Editing a nanobody against an Hpt domain

The target is an Hpt domain-containing protein from Parvularcula: MTDQAIDFDHLDRYVAGDAALRDEVLTIFEGQVARCLRLLNPEGPNEEWRSIAHALKGASRGIGAWTVGAYCERAEKMTGTDEDVFEVRVALKEQIQSSVDEALTAIRELRRTA

The starting nanobody, numbered sequentially along its chain like the target: EVQLVESGGGLVQAGDSLRLSCTASGRIYSYAAVAWFRQAPGKEREFVSVIKVLLDRTDYADSVRGRFSISADSAKNTVYLQMNSLKPEDTAVYYCAVARVANSRLFRRPEHYDHWGQGTQVTVSS

Co-folded model of the target and the binder:
């Protein structure tokens, strides 16, 4: 059930079935994730890391990209001075990138058939 | 390239417990998923359980839910499968596998997994 790259039932409810609004929301998502991923720095300060992960989480949940949102939620909490924080942040960013790529593929497929 | 070594298999009686271990040569949180599959003679490899280590989320095949428990110890790069209330139909070679990248629709499918261990035999006599 939650294994979809994008929960299209959620997205369709969010935009009330309006295909033009859906396309606009997806375009905003694409720009937002690209910007946030460029700024998401495993070596960065806790507050910066947390803020960007939080923005990615919100953007992803807004369109029903639940897996992206889940990784971002975990990343948002990966702060502190523990010796493995950097390595875990690197792993989380990799999985965020991978799950975003799945979501972007789903968007391309949706637009190809629309 | 990661290497996976399973251990803990054996011959037990119905109702017994066993704990399987899967030790990786690299860090297990670098993978989207670590899973157990099993294969009985003459049957296809079937999904048993999965853990998404970074998300601390688990899932189970219906046939084992409530009896089997998957867990991870990232410090030891090891994933465990605790198997309780074993039945003869649990008899199989159990395989550990890892999937490097996120593909949430395919975690139950063997084709999604990039690297596999050699397997450990579990035999449950009645």
């Amino acid at each position: 059930m939650t294994d979809q790259a994008i929960d299209f039932d959620h997205l369709d409810r969010y935009v009330a079935g309006d295909a033009a609004l859906r396309d606009e929301v997806l375009t905003i998502f694409e720009g937002q994730v690209a910007r946030c991923l460029r700024l998401l720095n495993p070596e960065g300060p806790n507050e910066e890391w947390r803020s960007i992960a939080h923005a990615l989480k919100g953007a992803s949940r807004g369109i029903g990209a639940w897996t992206v949102g889940a990784y971002c939620e975990r990343a948002e909490k990966m702060t502190g001075t523990d010796e493995d924080v950097f390595e875990v942040r690197v792993a989380l960013k990799e999985q965020i990138q991978s799950s975003v790529d799945e979501a972007l593929t789903a968007i391309r497929e949706l637009r190809r058939t629309a | 390239e990661v290497q996976l070594v399973e251990s803990g298999g054996g011959l037990v009686q119905a109702g017994d417990s066993l704990r399987l271990s899967c030790t990786a040569s690299g860090r297990i949180y670098s993978y989207a998923a670590v899973a157990w599959f099993r294969q009985a003679p003459g049957k296809e490899r079937e999904f048993v359980s999965v853990i998404k280590v970074l998300l601390d989320r688990t899932d189970y095949a219906d046939s084992v839910r409530g009896r089997f428990s998957i867990s991870a110890d990232s410090a030891k790069n090891t994933v465990y499968l605790q198997m309780n209330s074993l039945k003869p139909e649990d008899t199989a070679v159990y395989y550990c596998a890892v999937a490097r990248v996120a593909n949430s629709r395919l975690f139950r499918r063997p084709e999604h997994y990039d690297h596999w261990g050699q397997g450990t035999q579990v035999t449950v006599s009645s």

All structures and outcomes here come from comparing computer-predicted interfaces, and none is measured.

What happens with L106P, at a CDR3 position of the binder that has no steady contact with the target? The design ranks better and becomes the current lead. The proline only grazes target D3, while binder A102 comes to rest against target Y71 and binder S104 gives up a hydrogen bond to the backbone of target D3. Proline restricts the backbone, so it may help by shaping the loop.

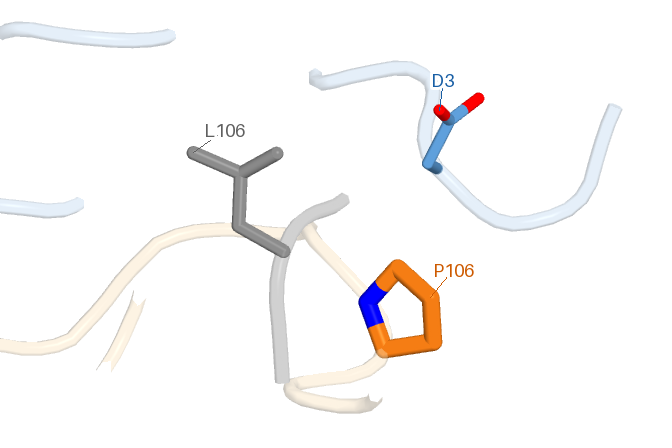
L106P near target D3, with the old binder overlaid on the new pose, the old side chain gray, the new one orange and target residues blue. The close-ups each come from a single predicted structure, whose polar contacts are dashed; only those that persist from model to model count as bonds in the text.

How does R27Q+Y29I+S30N+L55Y fare? In CDR1, R27 forms a salt bridge with target E87, Y29 hydrogen-bonds to E87 and lies against it and V88, and S30 brushes A91 and Q95. In CDR2, L55 sits on target A70 and Y71. The result is a large predicted loss. The nanobody docks differently, with Q27 against target Y14 and N30 at G58 and G62. Disturbing several anchors at once probably undoes the original pose.

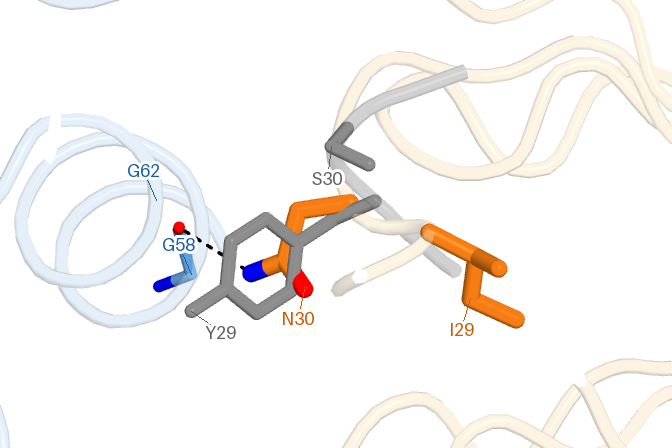
S30N and Y29I with target G58 and G62, the old binder overlaid on the new pose.

What does A32F do, where a CDR1 alanine lightly touches target Y71 and Q95? It ranks far worse. The phenylalanine presses against both residues, but binder A102 loses its contact with target Y71. The ring plausibly takes space that CDR3 needs.

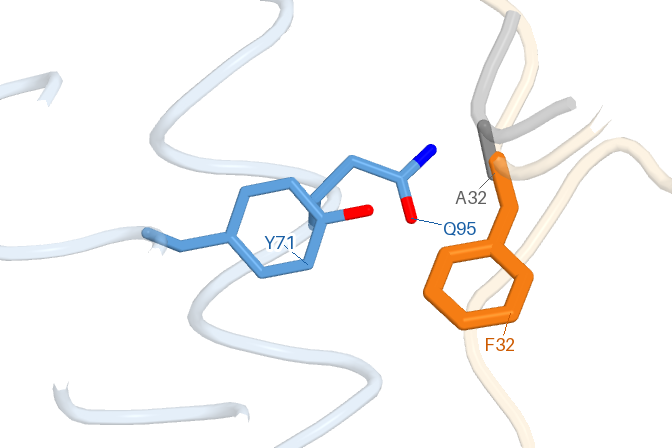
A32F with target Y71 and Q95.

What about A102Y, in CDR3? This alanine lies against target Y71 and Q95, and its backbone hydrogen-bonds to Q95 and S98. Predicted binding is essentially unchanged, so alanine stays. The tyrosine keeps those backbone bonds, hydrogen-bonds to target D3 and also reaches T67, S99 and E102. There is evidently room for a ring, though the contacts do not explain why it brings no gain.

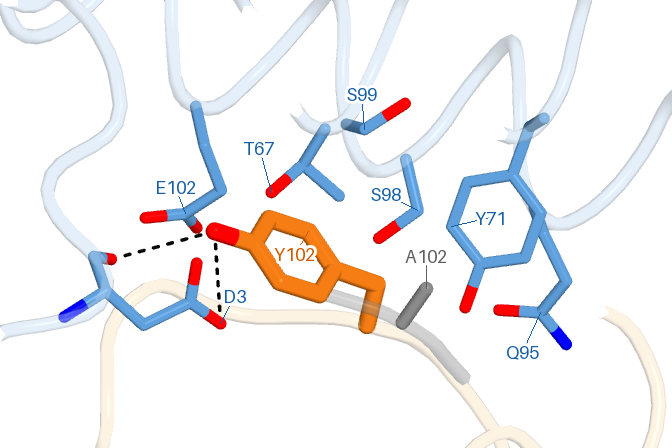
A102Y among target D3, T67, Y71, Q95, S98, S99 and E102.

How does L55R affect the design, replacing the leucine on target A70 and Y71? Predicted binding is sharply reduced, and the nanobody can no longer be placed reliably. A methyl group and an aromatic ring make natural partners for leucine. Arginine probably suits them poorly, and its positive charge may be repelled by nearby target R74.

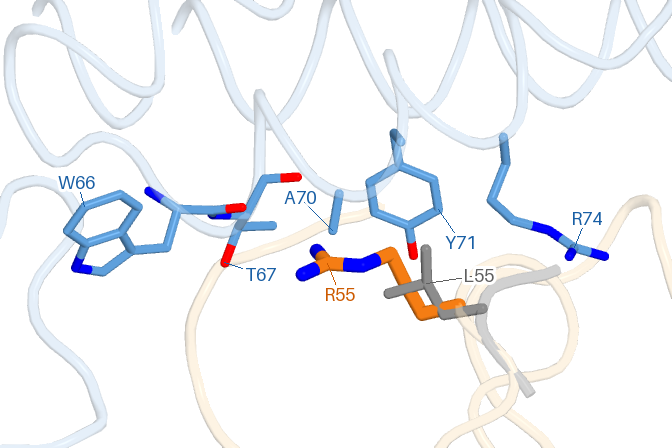
L55R beside target W66, T67, A70, Y71 and R74, with the variant overlaid on the earlier pose.

What comes of L54W+N103Y+S104Y+R105D? L54 in CDR2 nestles among target Y71, A91 and L92, with a backbone hydrogen bond to R74. In CDR3, N103 contacts target E102, S104 now hydrogen-bonds to T67 and E102, and R105 skims D3 and E102. This design ranks worse. The pose shifts, W54 lacks the bond to target R74, and Y104 trades serine's bonds for one to the backbone of target D3. The added bulk may displace the loops, but no single edit can be blamed.

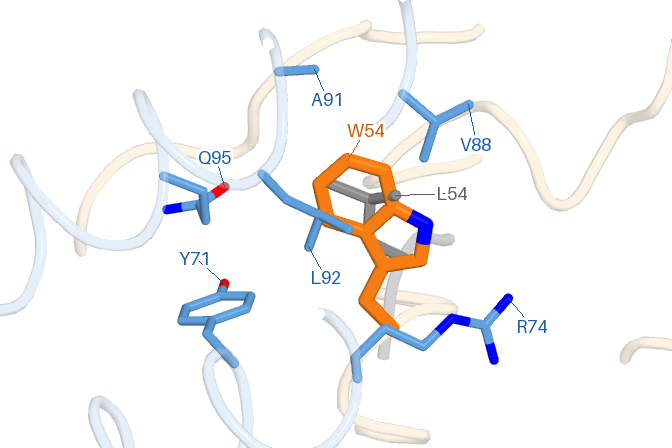
L54W with target Y71, R74, V88, A91, L92 and Q95.

And N103R, on its own, where the asparagine rests against target E102? It brings a predicted gain and joins L106P in the current lead. The arginine makes only slight contact with target T67 and E102, with no salt bridge. Its positive charge may complement the acidic surroundings from a distance.

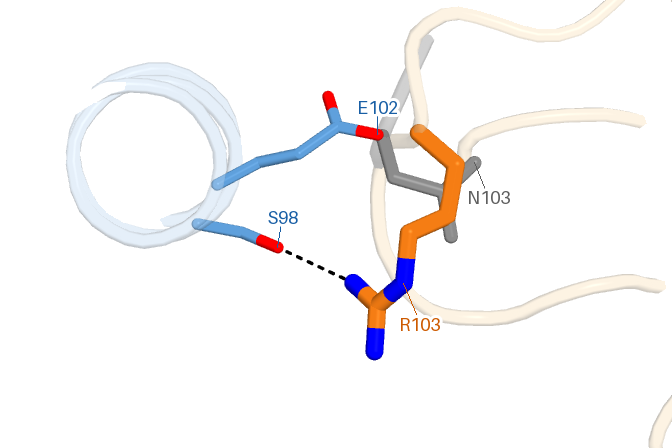
N103R near target S98 and E102.

Does H112S matter, given that this CDR3 histidine has no steady target contact? Predicted binding is reduced. Serine stays clear of the target too, yet binder A102 loses its contacts with target Y71 and Q95, and binder S104 its bond to target T67. The histidine may support the loop's shape from behind the interface.

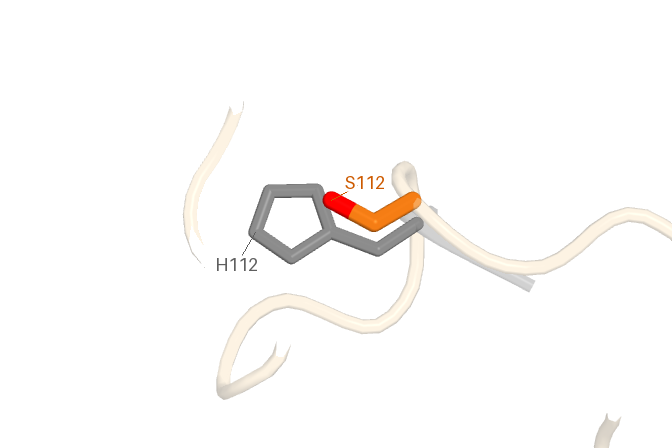
H112S, with no target residue close enough to draw.

What is the effect of S104G, at the serine that hydrogen-bonds to target T67 and E102? The design ranks worse. Glycine makes none of those bonds and merely brushes target D3, Q4, T67 and E102, while binder A102 slips off target Q95. Losing the hydroxyl and loosening the backbone could both contribute.

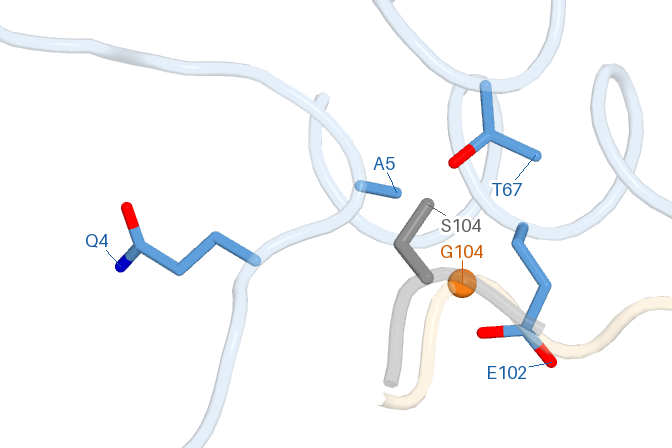
S104G with target Q4, A5, T67 and E102.

Where does A32R+V101M+S104R+R105Q rank? A32 grazes target Y71 and Q95, V101 grazes Q95 and S98, S104 bonds to T67 and E102, and R105 lies against D3. It falls far below the current lead. R32 hydrogen-bonds to target Y71, Q95 and S99, but the pose shifts, R104 lacks serine's bonds, and binder R100 and A102 lose their backbone bonds to target Q95. Crowding at position 32 would fit with A32F, although the edits cannot be separated.

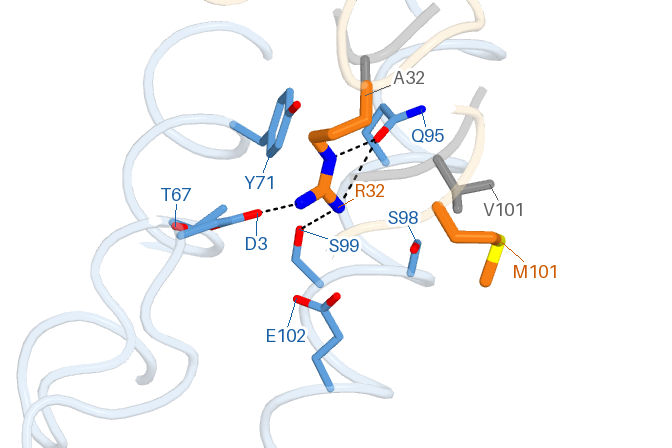
A32R and V101M with target D3, T67, Y71, Q95, S98, S99 and E102.

What follows from A99L, at a CDR3 alanine with no lasting target contact? The ranking holds about level, and the edit is not kept. Leucine also stays off the target. Binder V101 gains contact with target E94 and S98, while binder A102 loses target Q95 and binder S104 loses its bond to target T67. These shifts may offset one another.

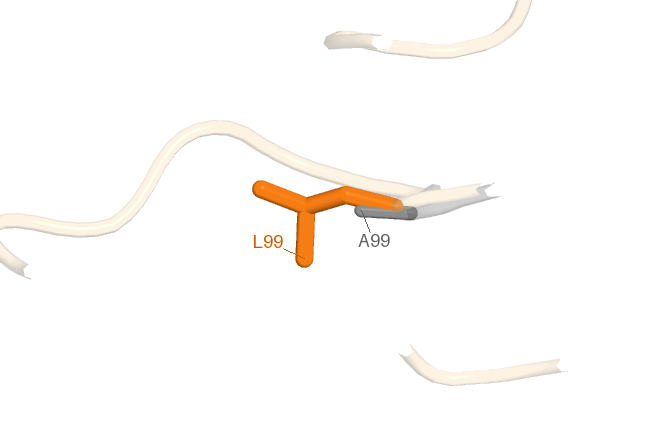
A99L, with no target residue within drawing range.

How does S30N do alone, where serine just reaches target A91 and Q95? There is neither a clear predicted gain nor a loss, so the current lead stands. Asparagine makes the same faint contacts. This suggests that S30N did not by itself cause the earlier change of pose.

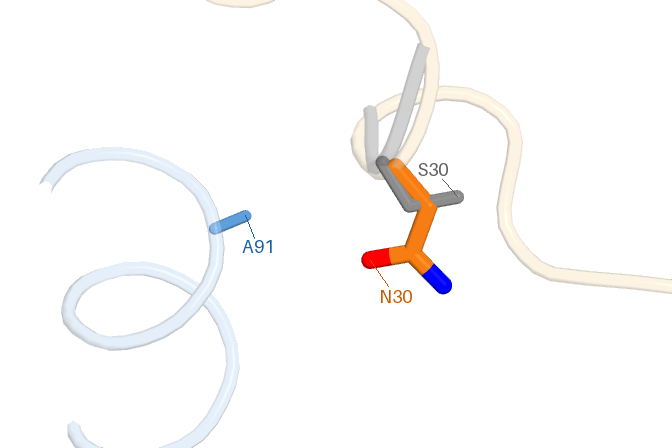
S30N next to target A91.

What happens with L54R+L55F+R100Y+R105N? The two leucines cover target A70, Y71, A91 and L92, the backbone of R100 hydrogen-bonds to target Q95, and R105 contacts target D3. The predicted loss is large, with no dependable pose to inspect. Putting a charge and a bulky ring into the leucines' nonpolar patch is a likely cause, though the CDR3 edits may share the blame.

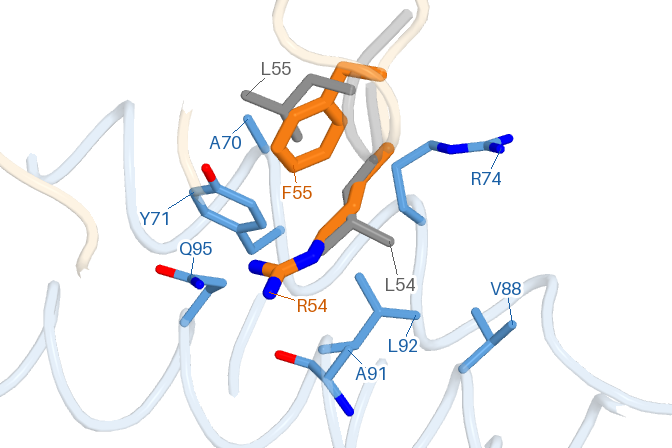
L54R and L55F with target A70, Y71, R74, A91, L92 and Q95, the variant overlaid on the earlier pose.

What does S30N+R100K+V101R+R105V do? S30 brushes target A91 and Q95, R100 bonds to Q95 through its backbone, V101 brushes Q95 and S98, and R105 rests on D3. Predicted binding is improved, and all these edits pass into the current lead. The backbone of N30 now hydrogen-bonds to target Q95, and K100 preserves its own bond there. R101 and V105 touch the target only lightly. The added bond may help, but S30N alone changed little, so the credit goes to the combination.

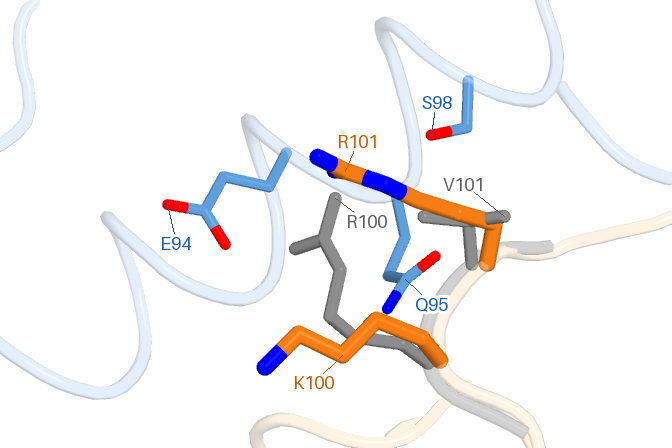
R100K and V101R near target E94, Q95 and S98.

What about S104W, replacing the serine bonded to target T67 and E102? It ranks worse. Tryptophan spreads over target D3, Q4, A5 and E102, hydrogen-bonds to E102 and forms a backbone-to-backbone bond with Q4, but loses T67. This broader contact apparently cannot replace the serine's compact polar fit.

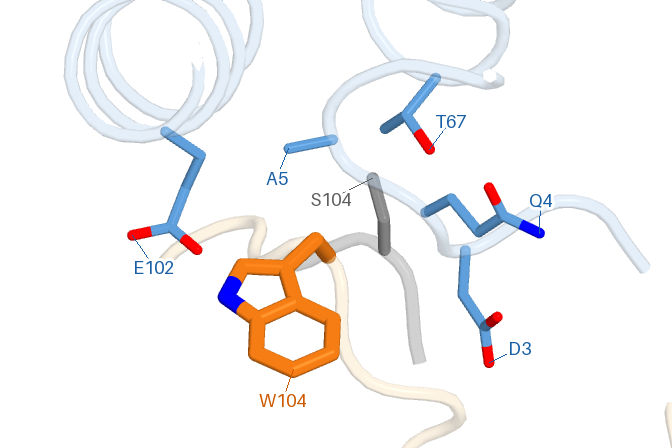
S104W with target D3, Q4, A5, T67 and E102.

How does R101L compare, where arginine makes glancing contact with target Q95 and S98? Predicted binding stays about the same, and arginine is retained. Leucine settles against target E94 and S98, and binder A102 gains a backbone bond to target S98. The position seems tolerant, and its positive charge is probably not essential to the earlier combined gain.

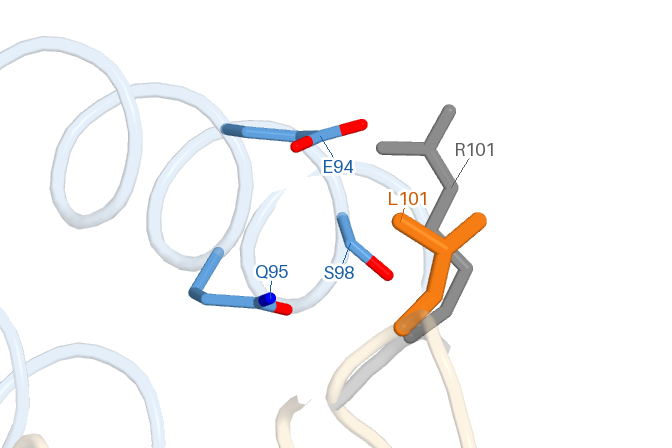
R101L with target E94, Q95 and S98.

What does S104L make of the serine's place beside target T67 and E102? It gives a predicted loss. Leucine lies against target Q4, A5, T67 and E102 but forms no hydrogen bonds with them. Glycine, tryptophan and leucine all rank below serine, suggesting that this spot needs both small size and a polar group.

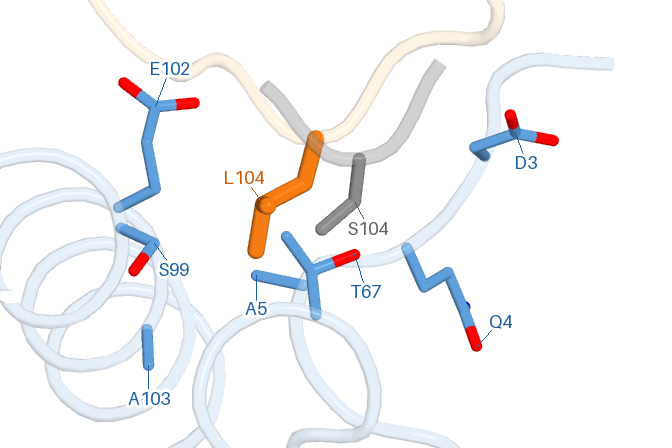
S104L among target D3, Q4, A5, T67, S99, E102 and A103.

What is the effect of Y29F? The tyrosine hydrogen-bonds to target E87 and lies against E87, V88 and A91. The ranking hardly moves, and tyrosine stays. Phenylalanine loses the bond but keeps the ring contacts, while binder R27 adds contact with target E87. The hydroxyl seems dispensable when the ring remains.

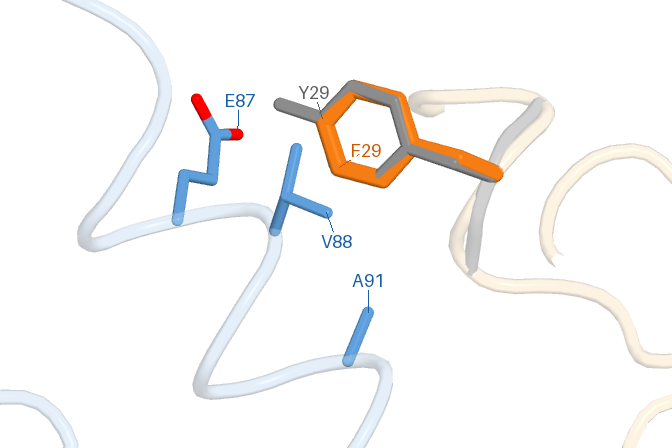
Y29F with target E87, V88 and A91.

How does Y31R+L54M+L55E+V105F fare? Y31 in CDR1 skims target Q95, L54 sits among Y71, A91 and L92, L55 covers A70 and Y71, and V105 skims D3. Predicted binding is greatly reduced. The contacts change little: all four new residues keep the old partners, and E55 even adds a hydrogen bond to target Y71. The cost of partly burying a charge at position 55 could explain the loss, in keeping with L55R, but that edit is not isolated here.

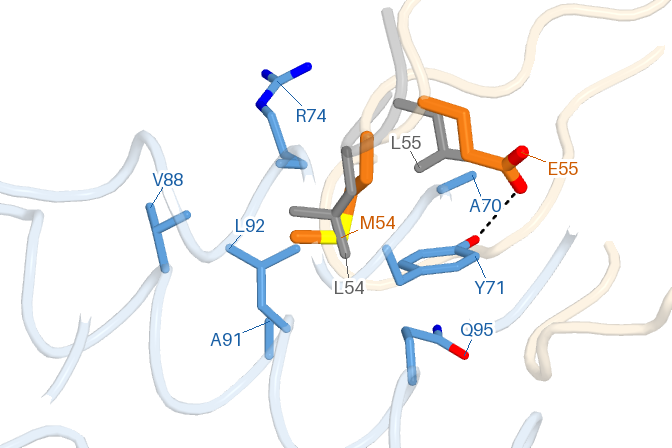
L54M and L55E with target A70, Y71, R74, V88, A91, L92 and Q95.

The best design overall carries S30N+R100K+V101R+N103R+R105V+L106P. It ranks far better than the start, with a confidently predicted interface.

Its sequence is: EVQLVESGGGLVQAGDSLRLSCTASGRIYNYAAVAWFRQAPGKEREFVSVIKVLLDRTDYADSVRGRFSISADSAKNTVYLQMNSLKPEDTAVYYCAVAKRARSVPFRRPEHYDHWGQGTQVTVSS

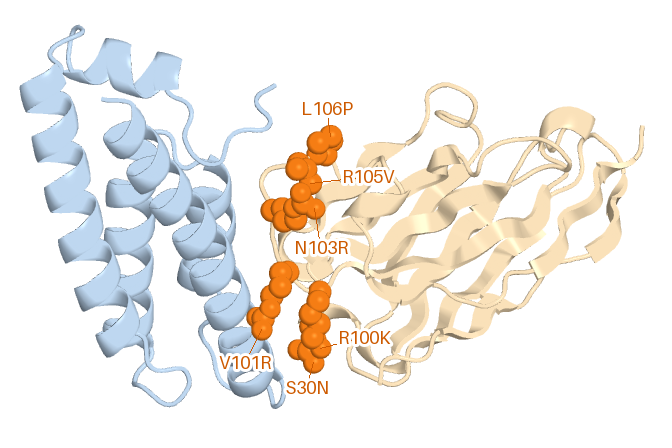
The whole final complex, with the target pale blue, the binder pale orange and side chains that differ from the start as orange spheres.

The predictions favor a binder that covers the helical patch of target A70, Y71, A91 and L92 with leucines at 54 and 55. At target E87 and V88, the best design keeps the R27 salt bridge and an aromatic ring at 29, where tyrosine and phenylalanine do about equally well. Target Q95 is held by backbone hydrogen bonds from binder positions 30, 100 and 102, where some side-chain variation is tolerated. Target T67 and E102 are best met by a small polar serine at 104.

Around these anchors, the predictions favor proline at 106, arginine at 103 and histidine at 112, which probably act through loop shape or charge. They disfavor bulk at 32, a charge at 55, and glycine or large side chains at 104. Extra contacts alone are a poor guide, since several designs add them and rank no better.